The target is a hemoglobin from Alphaproteobacteria: MTSILDQIGGEEALRRLVNRFYDLVETDPRGRQILHLHFRGHGLSHVREEQFNFLSGFLGGRRYYLEKHGNMDVKTMHAHIPIRAGDADDWLALMDQAILDCGLSGPHVDRMRATFTRVAHVLVNDLPASGIPA

The starting binder is a nanobody (VHH): EVQLVESGGGLVQPGRSLTLSCAASGFDVKDFRLGWYRQAPGKQRELVAAISLGRKIYADSVKGRFTISRDNAKNSIYLQMNSLRPEDTALYYCARVQGTYTSTGYSYWGQGTQVTVSS

Backbone model:
């Protein structure tokens, strides 16, 4: 096994993880803001696909998101949306619960957690709470 | 191997202060959510304070009196406890939080350090 994606069980495992994460997002009060931040009216099936495509490449697998969009710069993709420290904490908590629910553990999973934490930290910004008109 | 070692507990009089320390090994404290929990005899373990990359969280009963902090260079977190009250008496645990702050079965725990507040 050479990539984090391979070590967690490949694309099938990642699909289970992404689906579980967004199941939690739909049912947990903390998920309401995450839904708002991740998409602007596109619905969860679109968000699940986009998240899977991004995380596949991010974890060392096929870069579906780059192939489709030409860019994987998460900071640029979120630059116009208010993201507060609390939003990042909520995302990390729900993703960590999804990881546990999928039975994922071990040093490679800890590296994945640490990487998610650093990305979430990079996305926190100073934009006004009311945001920019869409 | 993930390890957490608490220290700094003791017997103190009401109104006094204590600082608890938690030294972590096997991971970097900057990359994970960490917290202090406490358990009084006959009670469930409860969150006292937590620190993540972007925020500090406190139980209502300690807000304004306790402060959580992190020192990345020493790979440690701290709990400054001011204006201590008898109801703060408990075994205090450091945790690397996994899952939600209330779903604690998957978290990593230290052995705990006893804080006793009495006249």
């Amino acid at each position: 096994m050479t990539s984090i994606l391979d070590q967690i069980g490949g694309e099938e495992a990642l699909r289970r993880l992404v689906n579980r994460f967004y199941d939690l997002v739909e049912t947990d009060p903390r998920g309401r803001q995450i839904l708002h931040l991740h998409f602007r009216g596109h619905g969860l099936s679109h968000v699940r696909e986009e998240q899977f495509n991004f995380l596949s490449g991010f974890l060392g697998g096929r870069r579906y998101y780059l192939e489709k969009h030409g860019n994987m710069d998460v900071k640029t993709m979120h630059a116009h949306i208010p993201i507060r420290a609390g939003d990042a904490d909520d995302w990390l908590a729900l993703m960590d619960q999804a990881i546990l629910d999928c039975g994922l553990s071990g040093p490679h999973v800890d590296r994945m957690r640490a990487t998610f934490t650093r990305v979430a930290h990079v996305l926190v910004n100073d934009l006004p709470a009311s945001g920019i008109p869409a | 191997e993930v390890q957490l070692v608490e220290s700094g507990g003791g017997l103190v009089q009401p109104g006094r202060s204590l600082t608890l320390s938690c030294a972590a090994s096997g991971f970097d404290v900057k990359d994970f959510r960490l917290g202090w929990y406490r358990q009084a005899p006959g009670k469930q373990r409860e969150l006292v304070a937590a620190i993540s990359l972007g925020r500090k969280i406190y139980a209502d009963s300690v807000k304004g009196r306790f402060t959580i902090s992190r020192d990345n260079a020493k790979n440690s977190i701290y709990l400054q406890m001011n204006s201590l009250r008898p109801e703060d008496t408990a075994l205090y645990y450091c945790a690397r939080v996994q899952g939600t702050y209330t779903s604690t079965g998957y978290s990593y725990w230290g052995q705990g350090t006893q804080v006793t507040v009495s006249s």

The site is a mostly helical surface between target residues A85 and V124. It combines acidic side chains (D89, D90, D96, D110) with basic ones (R113, R118) and nonpolar ones such as A93, L100 and A114. All structures and outcomes here are computed from models of the interface, not measured. Numbering is sequential along each chain and follows no antibody scheme. Each variant edits the working design, the best binder so far.

## Variant 1: R33Y

R33Y in CDR1 weakens predicted binding. The arginine rests against target A93 and forms a salt bridge with D96, whereas the tyrosine variant cannot be placed reliably. Loss of the charge pair is a likely cause.

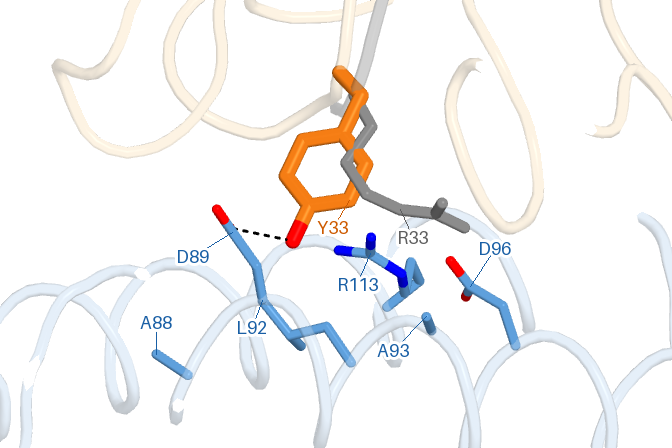
R33Y is shown with the old side chain in gray, the new one in orange, and target residues including A93 and D96 in blue. Dashes in these pictures mark polar contacts in a single prediction; the text goes by what most predictions agree on, which may be fewer bonds.

## Variant 2: R55K and Y106H

R55K in CDR2 and Y106H in CDR3 together leave predicted binding about unchanged. Lysine stays against target D89 but gives up G86, and the salt bridge moves from D89 to D90. Histidine loses the tyrosine's contact with target L100. The edits may each be tolerated or may offset each other, and neither is kept.

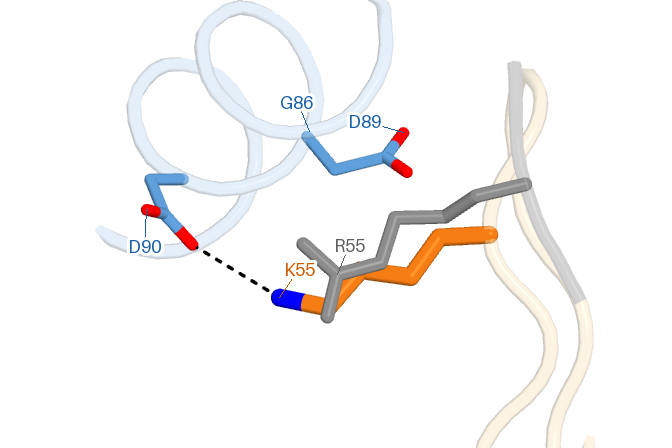
R55K is shown with target G86, D89 and D90.

## Variant 3: D31Q

The calculation disfavors D31Q in CDR1. Aspartate contacts target A114, makes a backbone hydrogen bond to T117 and pairs with R118. Neutral glutamine cannot form that salt bridge, which may explain why the modelled complex becomes uncertain.

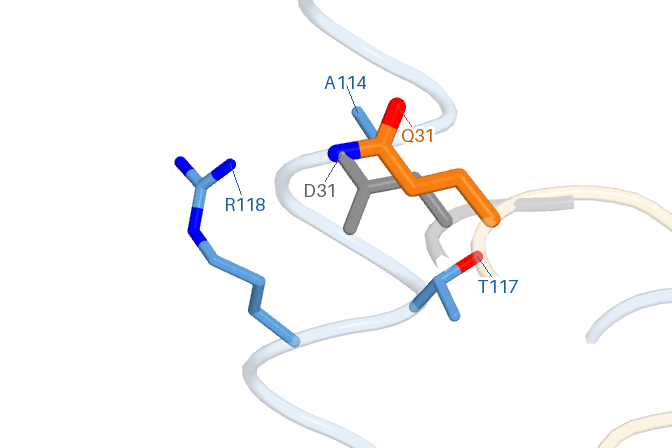
D31Q is shown with target A114, T117 and R118.

## Variant 4: R96K

R96K in CDR3 is far inferior by the score. The arginine forms a salt bridge with target D110, despite the like charge of target R113 nearby. Lysine preserves the charge but yields no dependable pose, suggesting that arginine's reach or hydrogen-bonding geometry matters.

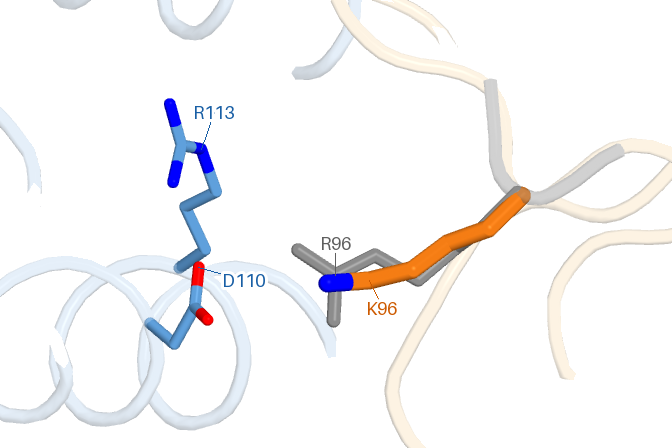
R96K is shown with target D110 and R113.

## Variant 5: R33L

With R33L, predicted binding is much weaker. Leucine could in principle suit target A93, but it cannot pair with D96, and the model finds no convincing placement. As with tyrosine, hydrophobic bulk seems a poor substitute for the positive charge.

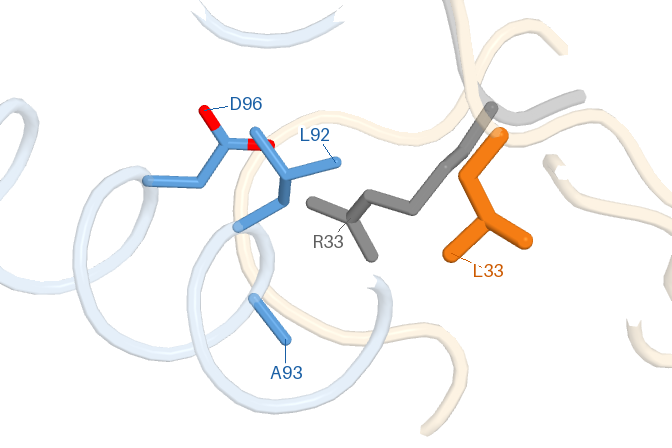
R33L is shown with target L92, A93 and D96.

## Variant 6: G99L

G99L in CDR3 underperforms badly in silico. Glycine makes a backbone hydrogen bond to target D96, while the leucine variant has no reliable pose. Such a close approach may leave no room for a side chain, or the loop may need glycine's flexibility.

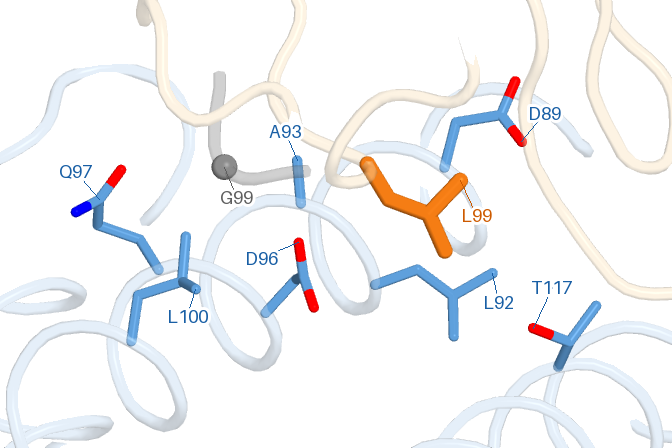
G99L is laid onto the earlier design's pose, with target residues including A93, D96 and Q97.

## Variant 7: L53K

L53K in CDR2 is inferior by the score. Leucine lies against target T117 and H121, and with lysine the binder's position is uncertain. A charge is plausibly unwelcome where a nonpolar side chain covers this helix.

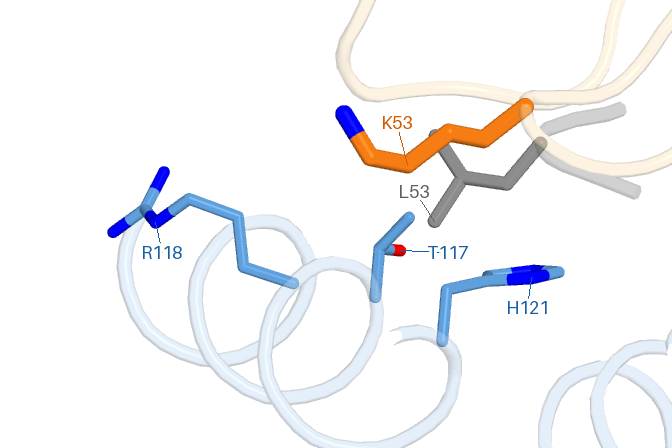
L53K is shown with target T117, R118 and H121.

## Variant 8: T100S

T100S in CDR3 strengthens predicted binding and enters the working design. Threonine only grazes target R30 and Q97, and serine makes no consistent contact. Elsewhere, binder D28 gains a salt bridge with target R118, while binder R33 and R55 lose packing against target A93 and D89, respectively. The contacts at the edited position do not explain the gain.

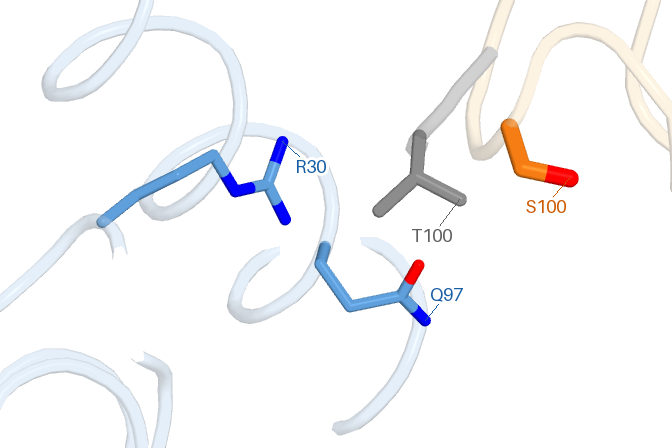
T100S is shown with target R30 and Q97.

## Variant 9: F32V

F32V in CDR1 is strongly disfavored by the calculation. The phenyl ring spreads across target D110, R113 and A114. Valine is probably too short to cover that surface, and no well-defined complex emerges.

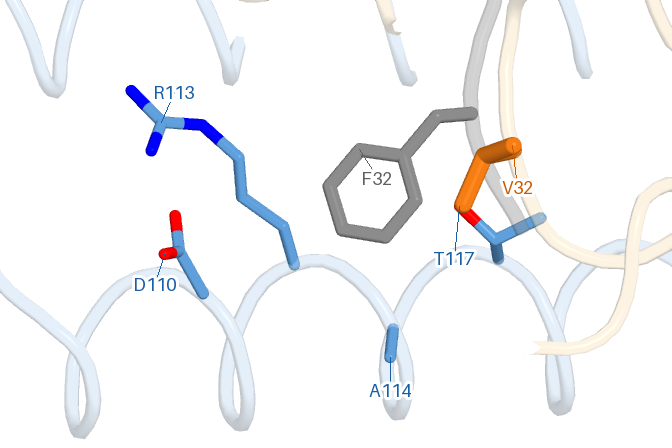
F32V is shown with target D110, R113, A114 and T117.

## Variant 10: D31Q

D31Q, now made alongside binder S100, gives much weaker predicted binding. Glutamine retains the contact with target A114 and the backbone hydrogen bond to T117, but loses the packing and salt bridge with R118. Binder D28 also loses its bridge to that arginine. Although the like charge of binder K30 is no longer close to target R118, the missing charge pairs appear to outweigh that relief.

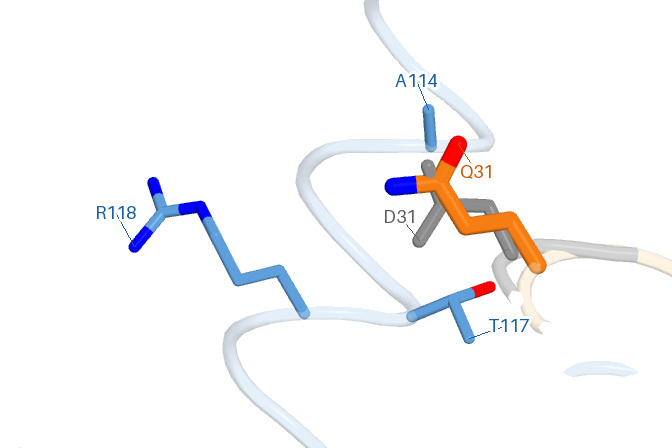
D31Q is shown beside target A114, T117 and R118.

## Variant 11: R96Q

R96Q underperforms by a wide margin in silico. Glutamine removes the charge that pairs with target D110, and the binder cannot be positioned with confidence. Together with the lysine result, this points to a need for arginine's shape as well as its charge.

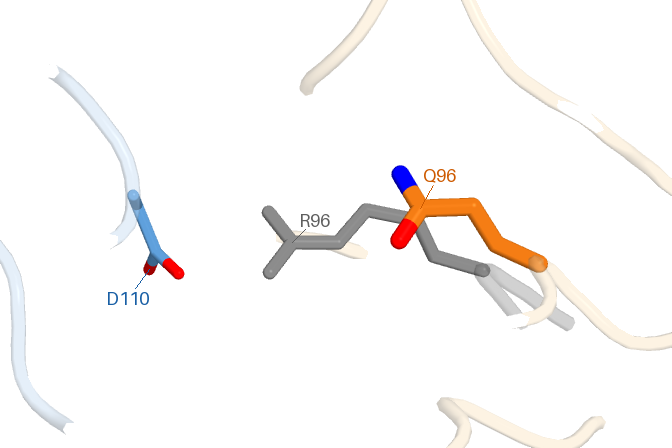
R96Q is shown with target D110.

## Variant 12: Q98Y

By the score, Q98Y in CDR3 is far inferior. Glutamine hydrogen-bonds to target R113, whereas the tyrosine variant lacks a trustworthy pose. A rigid ring may not fit where the slimmer, flexible amide does.

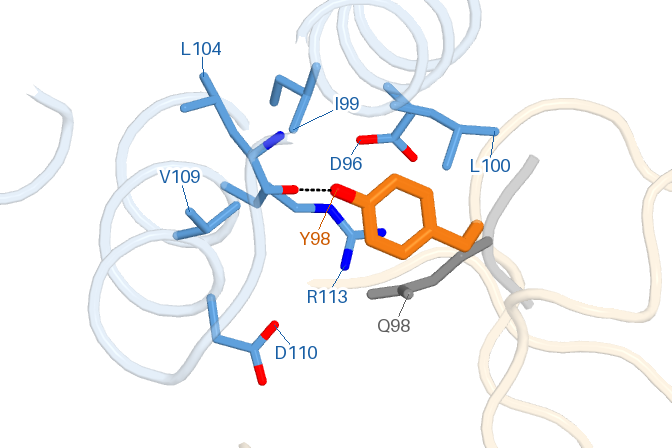
Q98Y is shown with target residues including D96, L100 and R113.

## Variant 13: D31Y

Predicted binding is weaker with D31Y. Tyrosine lies against target A114, T117 and R118 and makes backbone hydrogen bonds to R113 and T117. However, the salt bridges from binder D31 and D28 to target R118 disappear. The ring's packing may soften the loss relative to glutamine, but apparently cannot replace the acid.

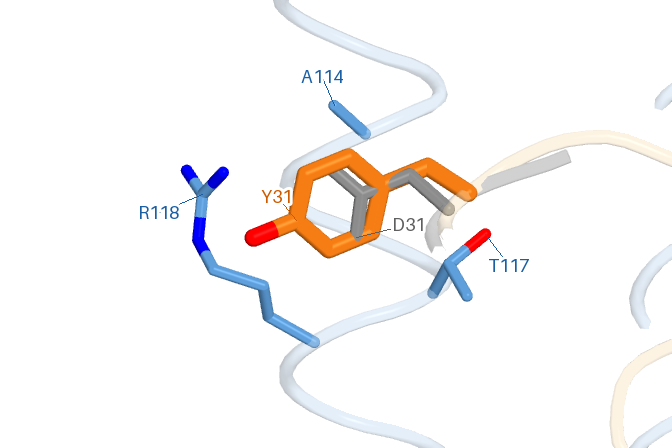
D31Y is shown with target A114, T117 and R118.

## Variant 14: G54F

G54F in CDR2 is favored by the calculation and is carried forward. Glycine offers only a backbone hydrogen bond to target D89. Phenylalanine keeps it and settles against target A85, A88, D89, H121 and V124, while binder R33, L53 and R55 also gain packing. The ring probably helps by covering a partly nonpolar patch that glycine leaves open.

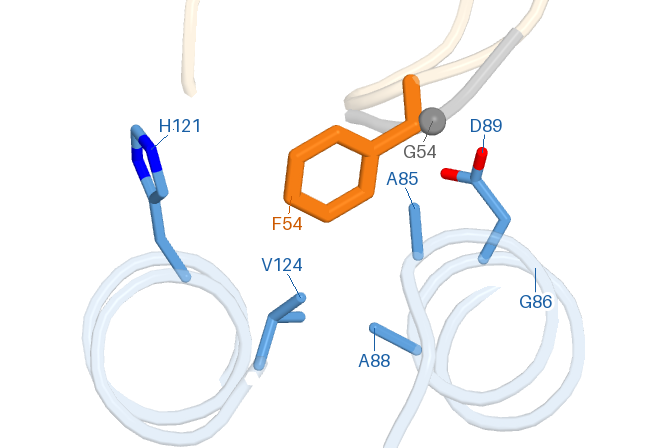
G54F is shown with target residues including A85, A88, D89, H121 and V124.

## Variant 15: F54Y and Y106G

The variant combining F54Y and Y106G outperforms the working design in silico and replaces it. Y54 preserves the phenylalanine's contacts and adds a hydrogen bond to target H121. G106 only brushes target L100, where the tyrosine packed. Binder Q98 also gains packing on target D96 and hydrogen bonds to its backbone and to R113. The new hydroxyl is a plausible contributor, but the effects of the two edits cannot be separated.

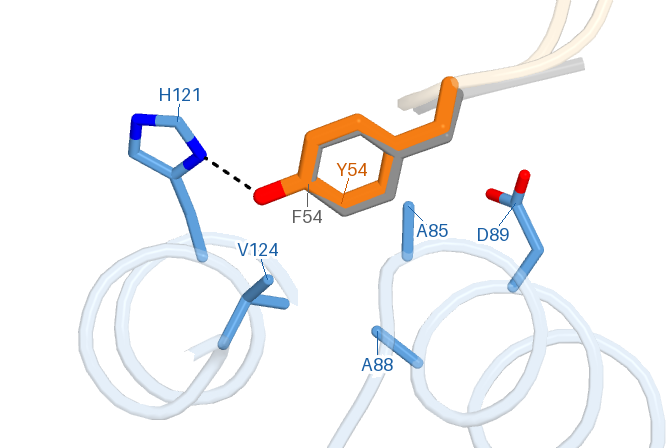
F54Y is shown with target A85, A88, D89, H121 and V124.

## Variant 16: D31Y and Y54L

Together, D31Y and Y54L are disfavored by the calculation. Y31 again gives up the salt bridge with target R118. L54 retains much of the ring's packing, but loses target V124 and the hydrogen bonds to D89 and H121. Since D31Y alone already weakens predicted binding in an earlier design, leucine's share of the loss is unclear.

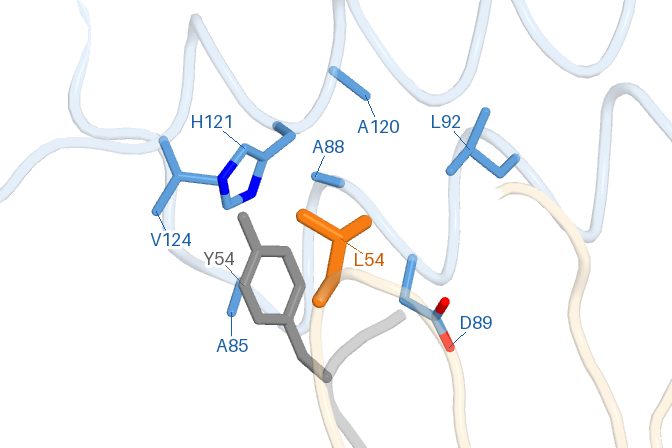
Y54L is shown with target residues including A85, A88, D89, H121 and V124.

## Variant 17: R55L

R55L makes predicted binding far weaker. In the working design, this arginine lies against target G86 and D89, hydrogen-bonds to both through backbone atoms and forms a salt bridge with D90. The leucine variant has no settled pose, probably because a nonpolar side chain is poorly matched to this acidic patch.

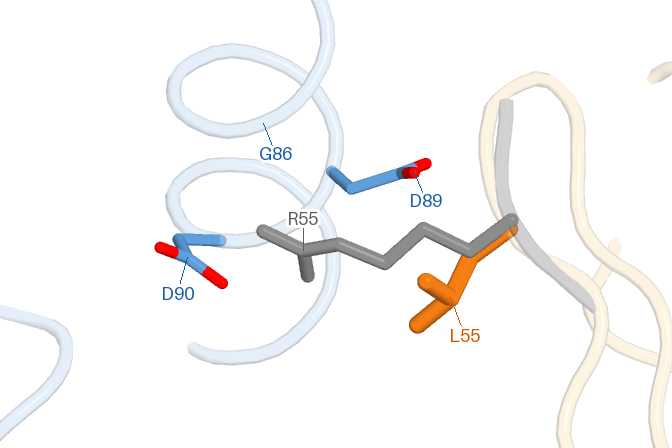
R55L is laid onto the earlier design's pose, with target G86, D89 and D90.

## Variant 18: G105T

G105T in CDR3 is about level by the score and is not kept. Threonine rests against target L100, which glycine hardly reaches. Among other shifts, binder Q98 loses its packing on target D96 and its hydrogen bond to R113, so gains and losses may cancel.

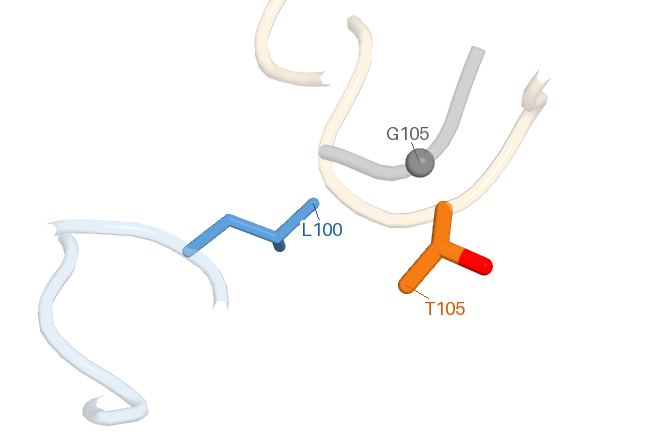
G105T is shown with target L100.

## The final design

The best design is variant 15, which differs from the start by G54Y, T100S and Y106G. Its predicted binding is far stronger than the start's, and its interface is modelled with confidence.

Its sequence is: EVQLVESGGGLVQPGRSLTLSCAASGFDVKDFRLGWYRQAPGKQRELVAAISLYRKIYADSVKGRFTISRDNAKNSIYLQMNSLRPEDTALYYCARVQGSYTSTGGSYWGQGTQVTVSS

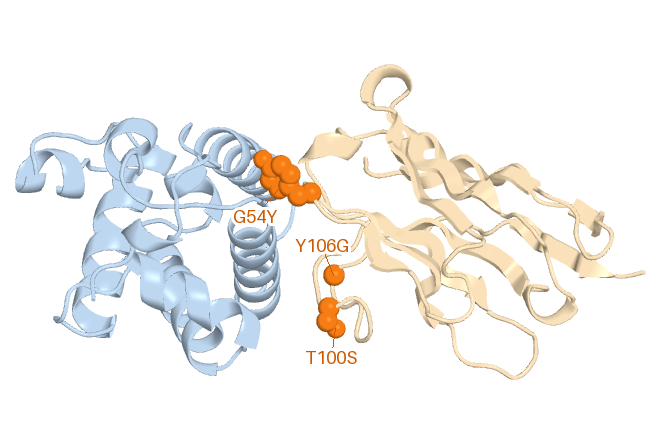
The whole final complex is shown with the target in pale blue, the binder in pale orange and the side chains that differ from the start as orange spheres.

## What this target wants

The predictions favor a binder that answers the target's charges: D31 for target R118, R33 for target D96, R55 for target D89 or D90, and R96 for target D110. Every neutral replacement tried at these positions is disfavored. Lysine appears tolerable at 55, though it is tested only in a paired edit, and it does not stand in for arginine at 96.

Around these charge pairs, the calculation prefers an aromatic ring at binder 54 to cover the patch around target A88, H121 and V124, with tyrosine also able to hydrogen-bond to H121. It also favors keeping the binder's aromatic F32, nonpolar L53, polar Q98 and small G99. Serine is preferred to threonine at binder 100 for no clear structural reason, while binder 105 and 106 seem more permissive. Besides neutralizing the paired charges, the binder edits to avoid on this evidence are shrinking F32, putting a positive charge at 53 and adding bulk at 98 or 99.